The target is Thioesterase III.

Target sequence: MSLSSVQLRVRGYHLDGYGHVNNARYLEFMEEGRWAFFDEHPSLMKELHDAGRAFVVVNLNIDYRAAAVQGDDLVIMTGIVEVGERSAICHHQIRRKDGQLVAKADLTFVLLDIRANKASPIEGHVRDTLASLTVEKSVFAD

Starting minibinder sequence: GKPVRVENTATLTKGGKERKIIMVQELDENGKITSLNASADPDDADATMARKFEGLARNNDMSFAQFKAFFAQVADLFDDIKVEQRVEPLN

A model of the two together, with the target as the first chain:
Amino acid sequence: MSLSSVQLRVRGYHLDGYGHVNNARYLEFMEEGRWAFFDEHPSLMKELHDAGRAFVVVNLNIDYRAAAVQGDDLVIMTGIVEVGERSAICHHQIRRKDGQLVAKADLTFVLLDIRANKASPIEGHVRDTLASLTVEKSVFAD
Amino acid sequence: GKPVRVENTATLTKGGKERKIIMVQELDENGKITSLNASADPDDADATMARKFEGLARNNDMSFAQFKAFFAQVADLFDDIKVEQRVEPLN
Repeated sequence: MSLSSVQLRVRGYHLDGYGHVNNARYLEFMEEGRWAFFDEHPSLMKELHDAGRAFVVVNLNIDYRAAAVQGDDLVIMTGIVEVGERSAICHHQIRRKDGQLVAKADLTFVLLDIRANKASPIEGHVRDTLASLTVEKSVFAD
Repeated sequence: GKPVRVENTATLTKGGKERKIIMVQELDENGKITSLNASADPDDADATMARKFEGLARNNDMSFAQFKAFFAQVADLFDDIKVEQRVEPLN
């Protein structure tokens, strides 16, 4: 799937002292979205693991548009929006079920060669797979 | 309060080479974070820096003192660490 969708309900342990979801929790929700996205591509993840390579995040941009509160049902949408020579961009949107945008983010990730302990180019079958999954941000209904 | 941009920069030097991790927060008049940008140099990504970057990003409401303490944890890995803050009005 070119987009993943994860639903979760806000619980009391997600909240700050003002009764709103703590900003750091949105990053955790987005991480769940990335897990759901890549779980649909196990052969890619096995290929990376077998080659000793892993995705790592090196830049993030987050906009917090509305507070979420206990009992809110959130939908986390995740997809790849750009694949460059050495990096790719993952986009997230978190919406309440009524469609209100709660948060959105762009995460830039690189492909770490674990043995060499440095970033490596995105090329070959990995690149082809990421490119085939790339969508325009407009599909997030932003 | 006044909307502000807060920029915290850690400059990490090893072997004459500098690496930077920068966290920029925009805060509204009530002190609430409305946006966050955090970055590391992608050409110098390694497992230790990537793990520290992710830890930093997860604690995105970090004070300057906490930002300094966060990088003190890796002081033994570098020849020098400089941490600085810049605060300026938005608009």

Every structure and binding outcome described here is a computational prediction, and none comes from an experiment.

## Strand positions 37 and 40

What do N37->S and A40->K do to the binder's third strand? Predicted affinity falls sharply. In the starting design, binder N37 hydrogen-bonds to the backbone of target L60, and binder A40 pairs its backbone with target V58. The variant cannot be placed reliably on the target, so contacts offer no explanation. The starting design remains the parent sequence.

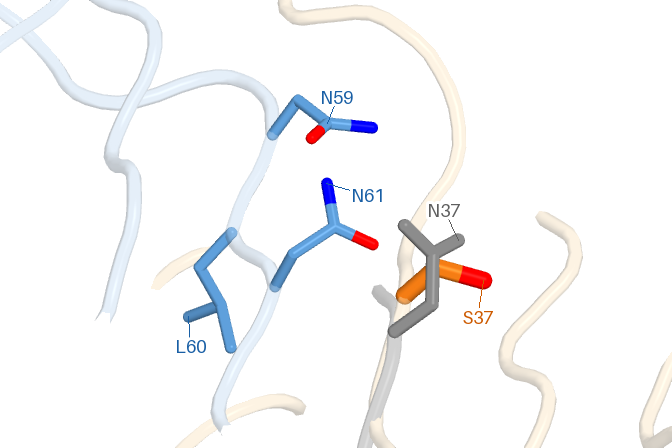
N37->S, laid onto the earlier design's pose, with the old side chain in gray, the new one in orange and target N59, L60 and N61 in blue. Only one of the repeated predictions is pictured each time, with dashes for its possible hydrogen bonds; a bond that most other predictions lack is treated as absent in the text.

## Isoleucine at 45

How does A45->I fare in a binder loop? It is computed to be strongly favorable and becomes part of the parent sequence. Alanine only grazes a patch that includes target V58, V110, L112 and A119, whereas isoleucine settles against V58 and A119. The larger nonpolar side chain probably buries surface that a methyl group can hardly reach.

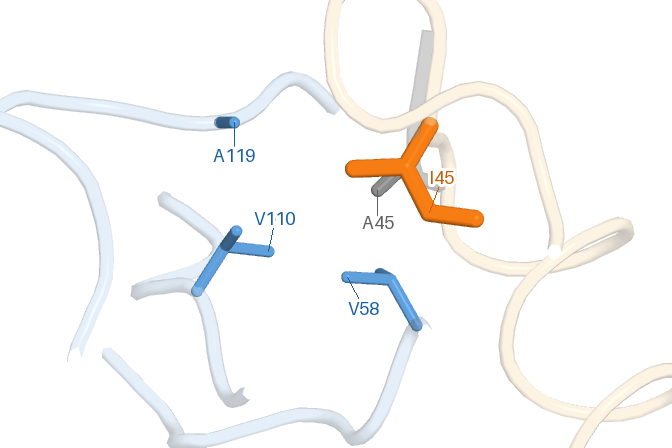
A45->I beside target V58, V110 and A119.

## Tyrosine at 33, methionine at 36

What comes of pairing I33->Y with L36->M? The variant underperforms in silico and is set aside. Binder I33 rests against target Y64, but tyrosine in this loop only skims Y64 and N23. On the strand, methionine keeps leucine's contacts with target L60 and I62, so the looser fit at 33 is the likelier cause.

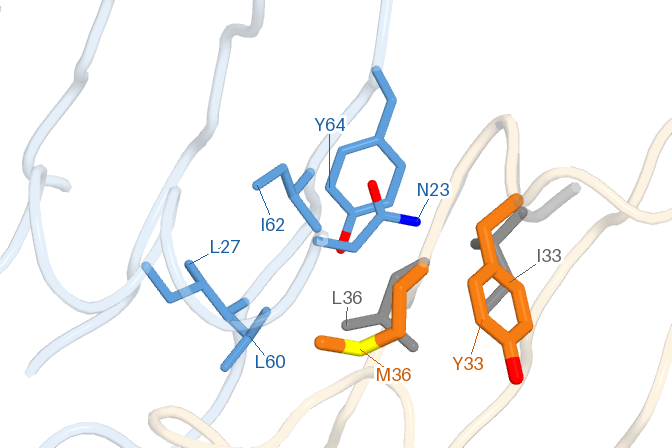
L36->M and I33->Y with target N23, L27, L60, I62 and Y64.

## Threonine at 33, phenylalanine at 40

Where do I33->T and A40->F leave the binder? It comes out far behind in the prediction. Threonine still meets target Y64, and phenylalanine adds side-chain contact with target V58. However, binder N37 loses its hydrogen bond to target L60, and binder I45 and D46 part from target A119 and N117, respectively. The bulky ring may be displacing the neighboring loop.

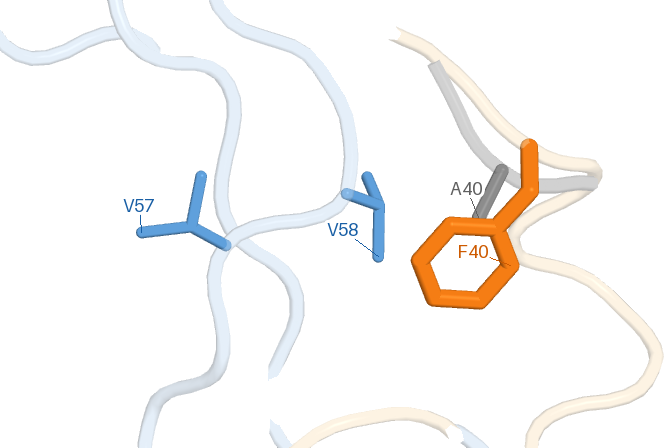
A40->F next to target V57 and V58.

## Isoleucine at 46, lysine at 58

What if D46->I is combined with R58->K? The pair is predicted to be very harmful. In the parent sequence, loop residue D46 lies against target N117, and helix residue R58 forms a salt bridge with target E31. No dependable bound structure emerges for the variant, so the fate of either contact is unknown.

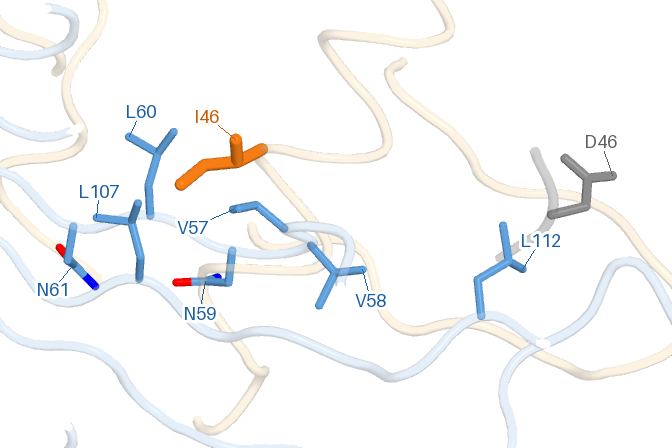
D46->I, laid onto the earlier design's pose, with target V57 through N61, L107 and L112.

## Tyrosine at 36, serine at 46

How does the binder respond to L36->Y and D46->S? Its predicted affinity drops steeply. Tyrosine preserves the contacts with target L60 and I62, but serine scarcely reaches target N117. Binder S35 gains a hydrogen bond to target D63, while binder I45 leaves target A119 and binder F53 leaves target L60. The new polar contact apparently cannot make up for the lost packing.

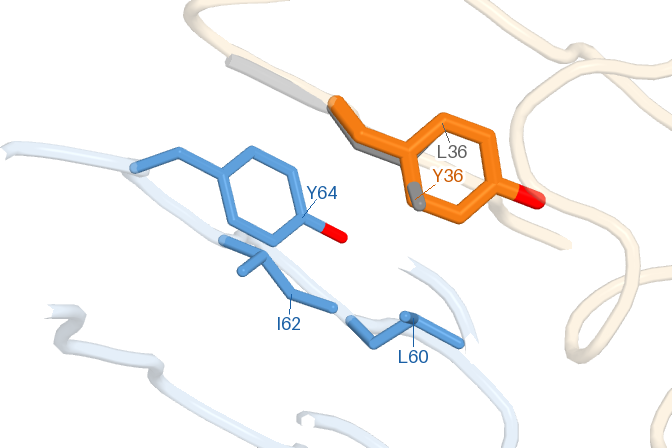
L36->Y among target L60, I62 and Y64.

## Isoleucine at 38, proline at 58

What is the effect of A38->I with R58->P? The combination is computed to be unfavorable. Isoleucine keeps alanine's backbone pairing and side-chain contact with target L60, but the hydrogen bond to target N59 disappears. Proline gives up the salt bridge to target E31 and, lacking an amide hydrogen, may also strain the binder's helix.

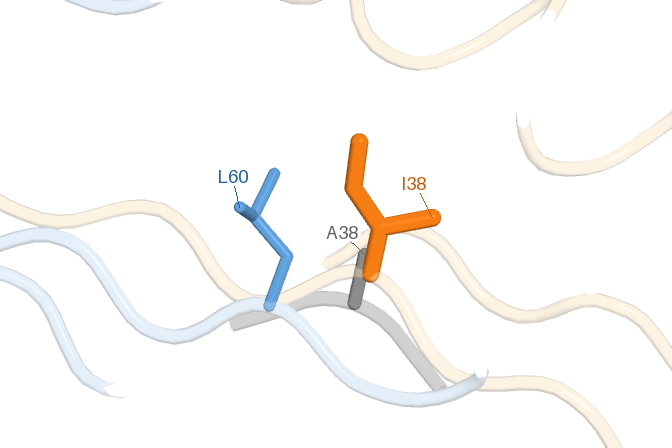
A38->I against target L60.

## Glutamine at 40, tryptophan at 53

How do two larger side chains, A40->Q and F53->W, compare with the originals? They underperform badly in silico. Glutamine adds contact with target V58 and a hydrogen bond to the backbone of V57, while tryptophan covers the same target stretch as phenylalanine, V57 through L60. Binder I45, though, loses target V58 and A119, suggesting that the added bulk crowds out a more valuable interaction.

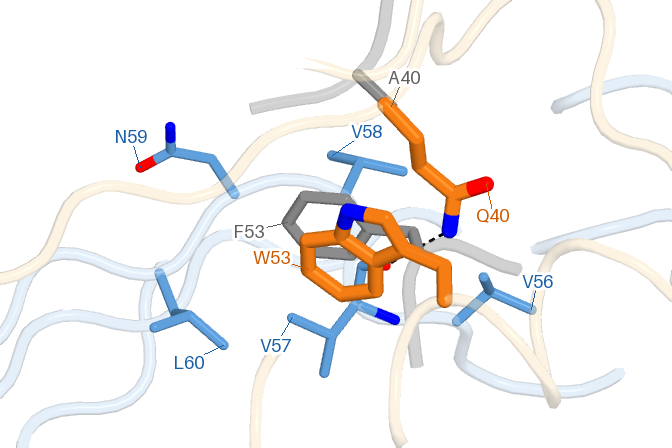
F53->W and A40->Q along target V56 through L60.

## Glutamate at 46, tyrosine at 53

What follows from D46->E and F53->Y? Predicted affinity falls a long way, although both mutations are chemically conservative. Glutamate finds no lasting partner where aspartate meets target N117. Tyrosine retains only V58 of the target's V57 to L60 stretch, perhaps because its hydroxyl is costly to bury there.

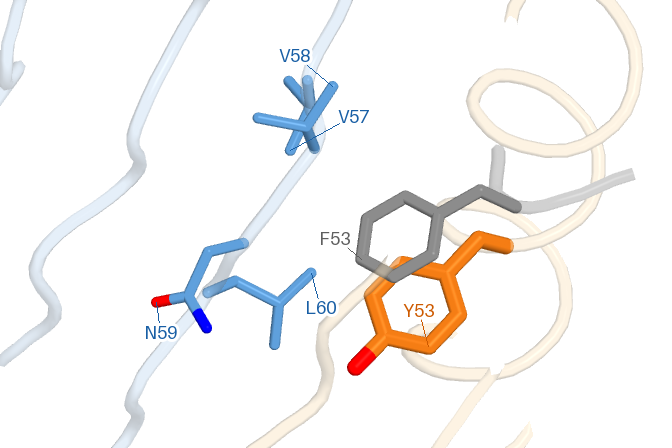
F53->Y with target V57, V58, N59 and L60.

## Phenylalanine at 37, lysine at 40

What happens when N37->F accompanies A40->K? This variant comes out behind in the prediction. Phenylalanine trades the hydrogen bond to target L60 for contact with target N59 and N61, and lysine lies along target V58. An aromatic ring may be a poor match for those polar asparagines, but contacts are both gained and lost elsewhere, leaving the cause unclear.

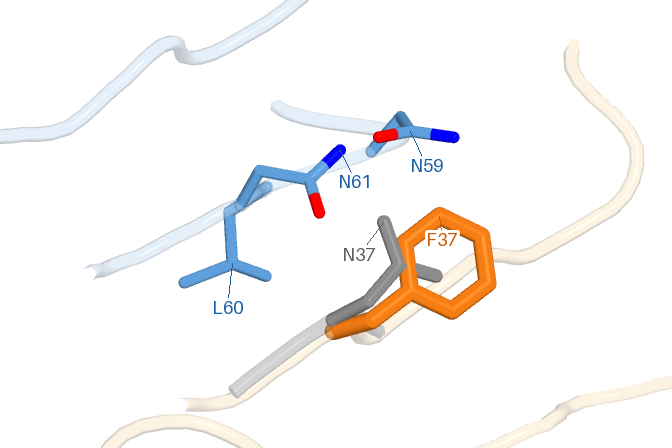
N37->F near target N59, L60 and N61.

## Serine at 46, asparagine at 58

How do D46->S and R58->N, which each remove a charge, play out? Together they are computed to be highly unfavorable. Serine only brushes target N117, and asparagine, short and neutral, cannot reproduce arginine's salt bridge with target E31. Binder F53 also loses target N59 and L60, so the loosening seems to spread beyond the mutated sites.

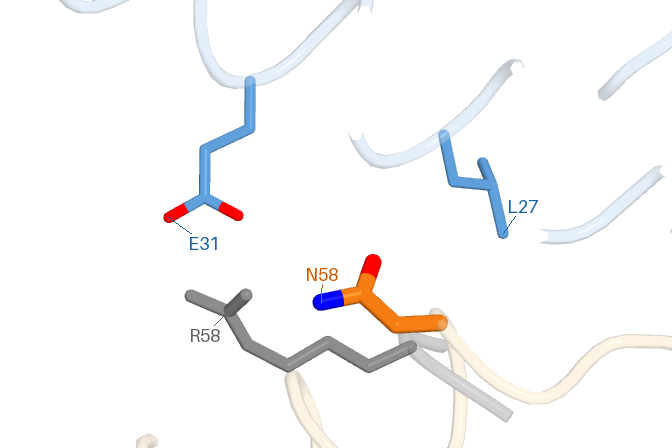
R58->N with target L27 and E31.

## Arginine at 32

Does K32->R make a difference? Predicted affinity stays about level, and the parent sequence keeps lysine. This binder loop residue has only glancing contact either way, with target H20 and A67 as lysine and with target Y18 and H20 as arginine. That fits a peripheral position whose charge is unchanged.

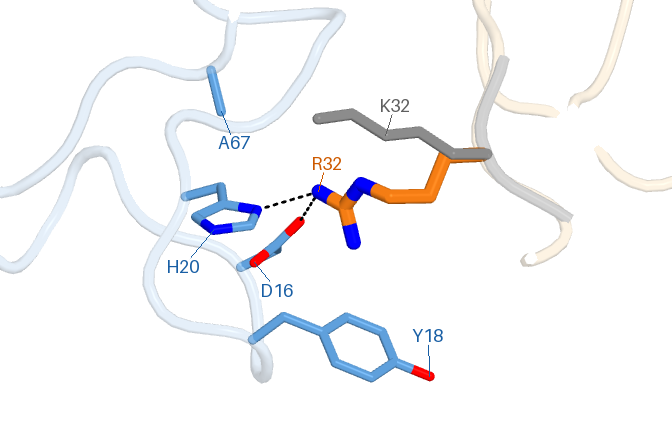
K32->R near target D16, Y18, H20 and A67.

## Leucines at 33 and 38

What do I33->L and A38->L bring? The variant outperforms the parent sequence in silico, and both mutations are carried forward. Binder L33 keeps target Y64 and also reaches N23. Binder L38 holds the backbone pairing with target L60 and offers it a larger nonpolar side chain, though the bond to target N59 goes, as does the one from binder N60 to target Y64.

Improved packing may outweigh those losses, but neither leucine is tested alone. The earlier isoleucine at 38 comes with a helix proline, so it gives no clean comparison.

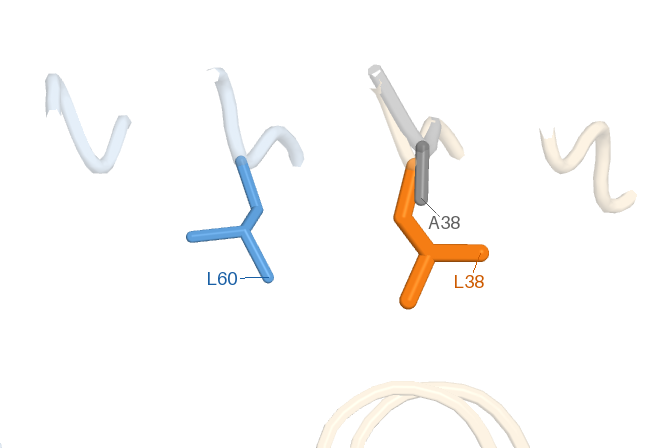
A38->L beside target L60.

## Phenylalanine at 47

What does A47->F do at the start of the binder's first helix? It is predicted to be harmless but no real help, and is not kept. The backbone hydrogen bond to target N117 persists, and the ring adds contact with target L112 without any evident benefit.

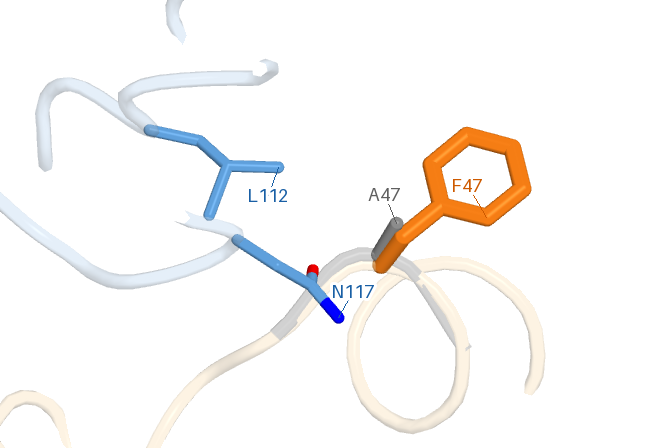
A47->F with target L112 and N117.

## Tyrosine at 45, aspartate at 57

How does the interface take I45->Y with A57->D? Predicted affinity falls heavily. Tyrosine keeps target V56 and V58 and adds V57, including a hydrogen bond to its backbone. Aspartate, however, presses a charge against nonpolar target L60, which alanine only grazes, and that is probably costly. Binder N37 also loses a hydrogen bond to target N59, and binder D43 a salt bridge to target R86.

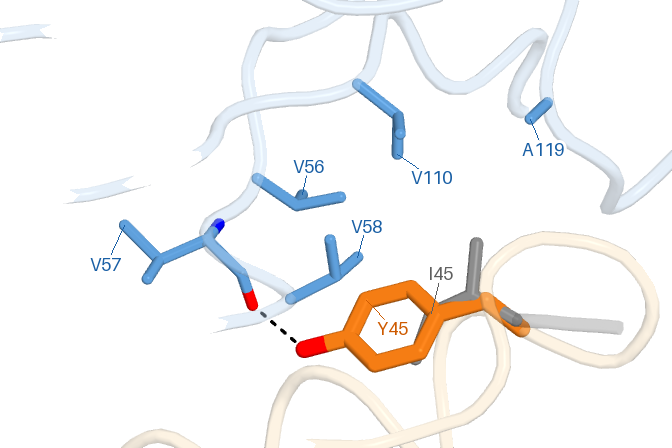
I45->Y among target V56, V57, V58, V110 and A119.

## Isoleucine at 47

And what of a branched side chain, A47->I? The variant comes out about even in the prediction, so alanine stays. Isoleucine leans on target I114 and N117 while preserving the backbone bond to N117. With alanine, phenylalanine and isoleucine performing alike, this position seems to contribute mainly through its backbone.

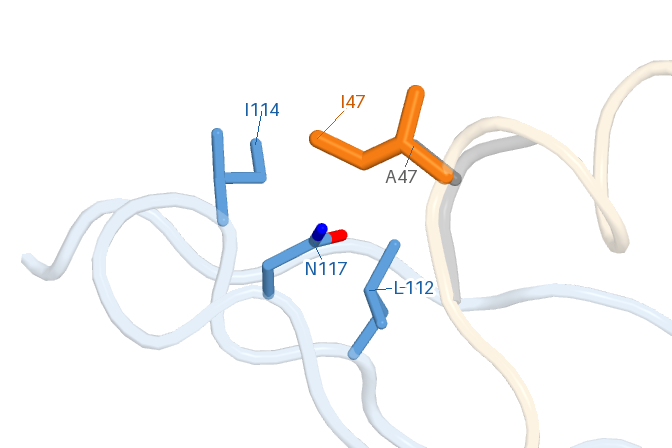
A47->I next to target L112, I114 and N117.

## Methionine at 40, proline at 60

What results from A40->M together with N60->P? Predicted affinity rises, and both mutations join the parent sequence. Methionine keeps the backbone pairing with target V58 and adds side-chain contact. In a binder loop, proline nestles against target N23, A24 and L27, which asparagine only skims. Binder D61 now hydrogen-bonds to target N23, and binder I45 regains target A119.

Phenylalanine, glutamine and lysine at 40 also reach V58 in variants that fall behind, so that contact alone is unlikely to explain the gain. It may come from the proline, from methionine's flexible, nonpolar chain, or from both.

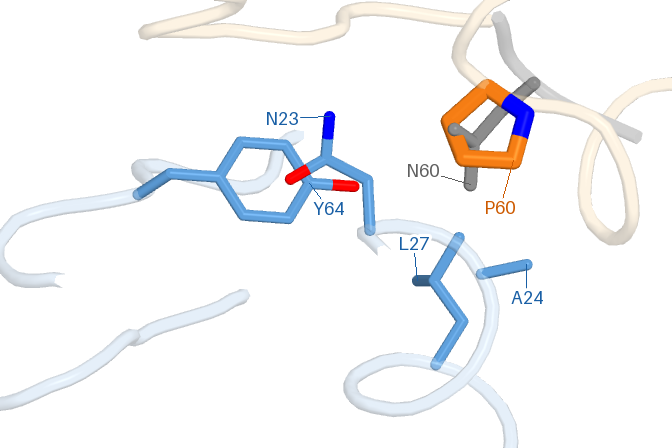
N60->P with target N23, A24, L27 and Y64.

## Glutamine at 36

How does the polar mutation L36->Q fare on the strand? It is computed to be roughly neutral and is not adopted. Glutamine maintains leucine's backbone pairing and side-chain contact with target I62. Binder S35 picks up target D63 while binder L33 lets go of target N23, shifts that may offset each other.

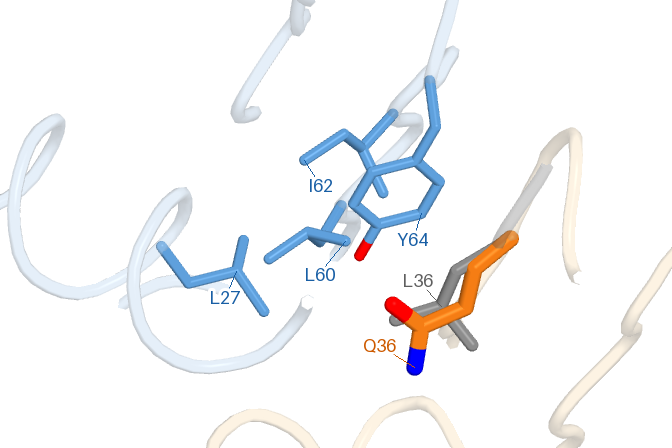
L36->Q among target L27, L60, I62 and Y64.

## What this target wants from a binder

The best design carries I33->L, A38->L, A40->M, A45->I and N60->P. Its interface is modelled with confidence, and its predicted binding is far better than that of the starting design.

Final sequence: GKPVRVENTATLTKGGKERKIIMVQELDENGKLTSLNLSMDPDDIDATMARKFEGLARNPDMSFAQFKAFFAQVADLFDDIKVEQRVEPLN

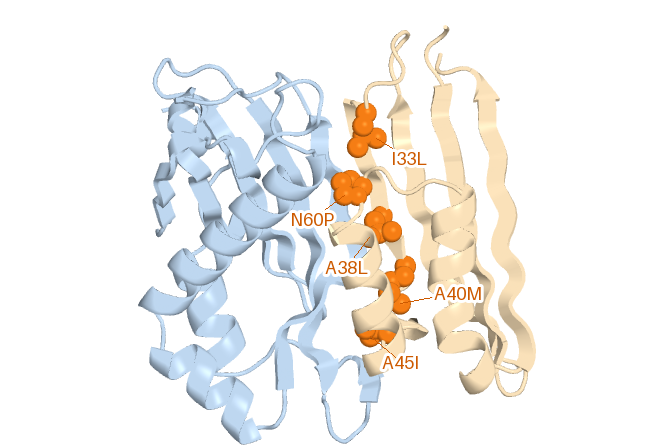
The whole final complex, with the target in pale blue, the binder in pale orange and side chains that differ from the start as orange spheres.

The predictions favor a binder strand that pairs with the target's own, with the backbones of binder positions 34, 36, 38 and 40 bonding to target Y64, I62, L60 and V58, respectively. Around it they favor nonpolar side chains of moderate size. The clearest case is isoleucine at 45, against target V56, V58 and A119. Leucines at 33 and 38 are supported as a pair, as are methionine at 40 and proline at 60, with binder L33 and P60 reaching the target helix at N23.

They also favor keeping binder F53 across target V57 through L60, along with three polar binder residues: N37 for the backbone of target L60, D46 beside target N117, and R58, which forms a salt bridge with target E31 in earlier parent sequences. Every variant replacing one of these four falls behind, though always with a second mutation present. Binder positions 32 and 47 tolerate the mutations tried, and 36 accepts glutamine.

On the same paired evidence, the predictions discourage a charge at binder 57 against target L60, proline within the binder's helix, and bulk that adds a local contact while pulling binder I45 or F53 away from the target strand.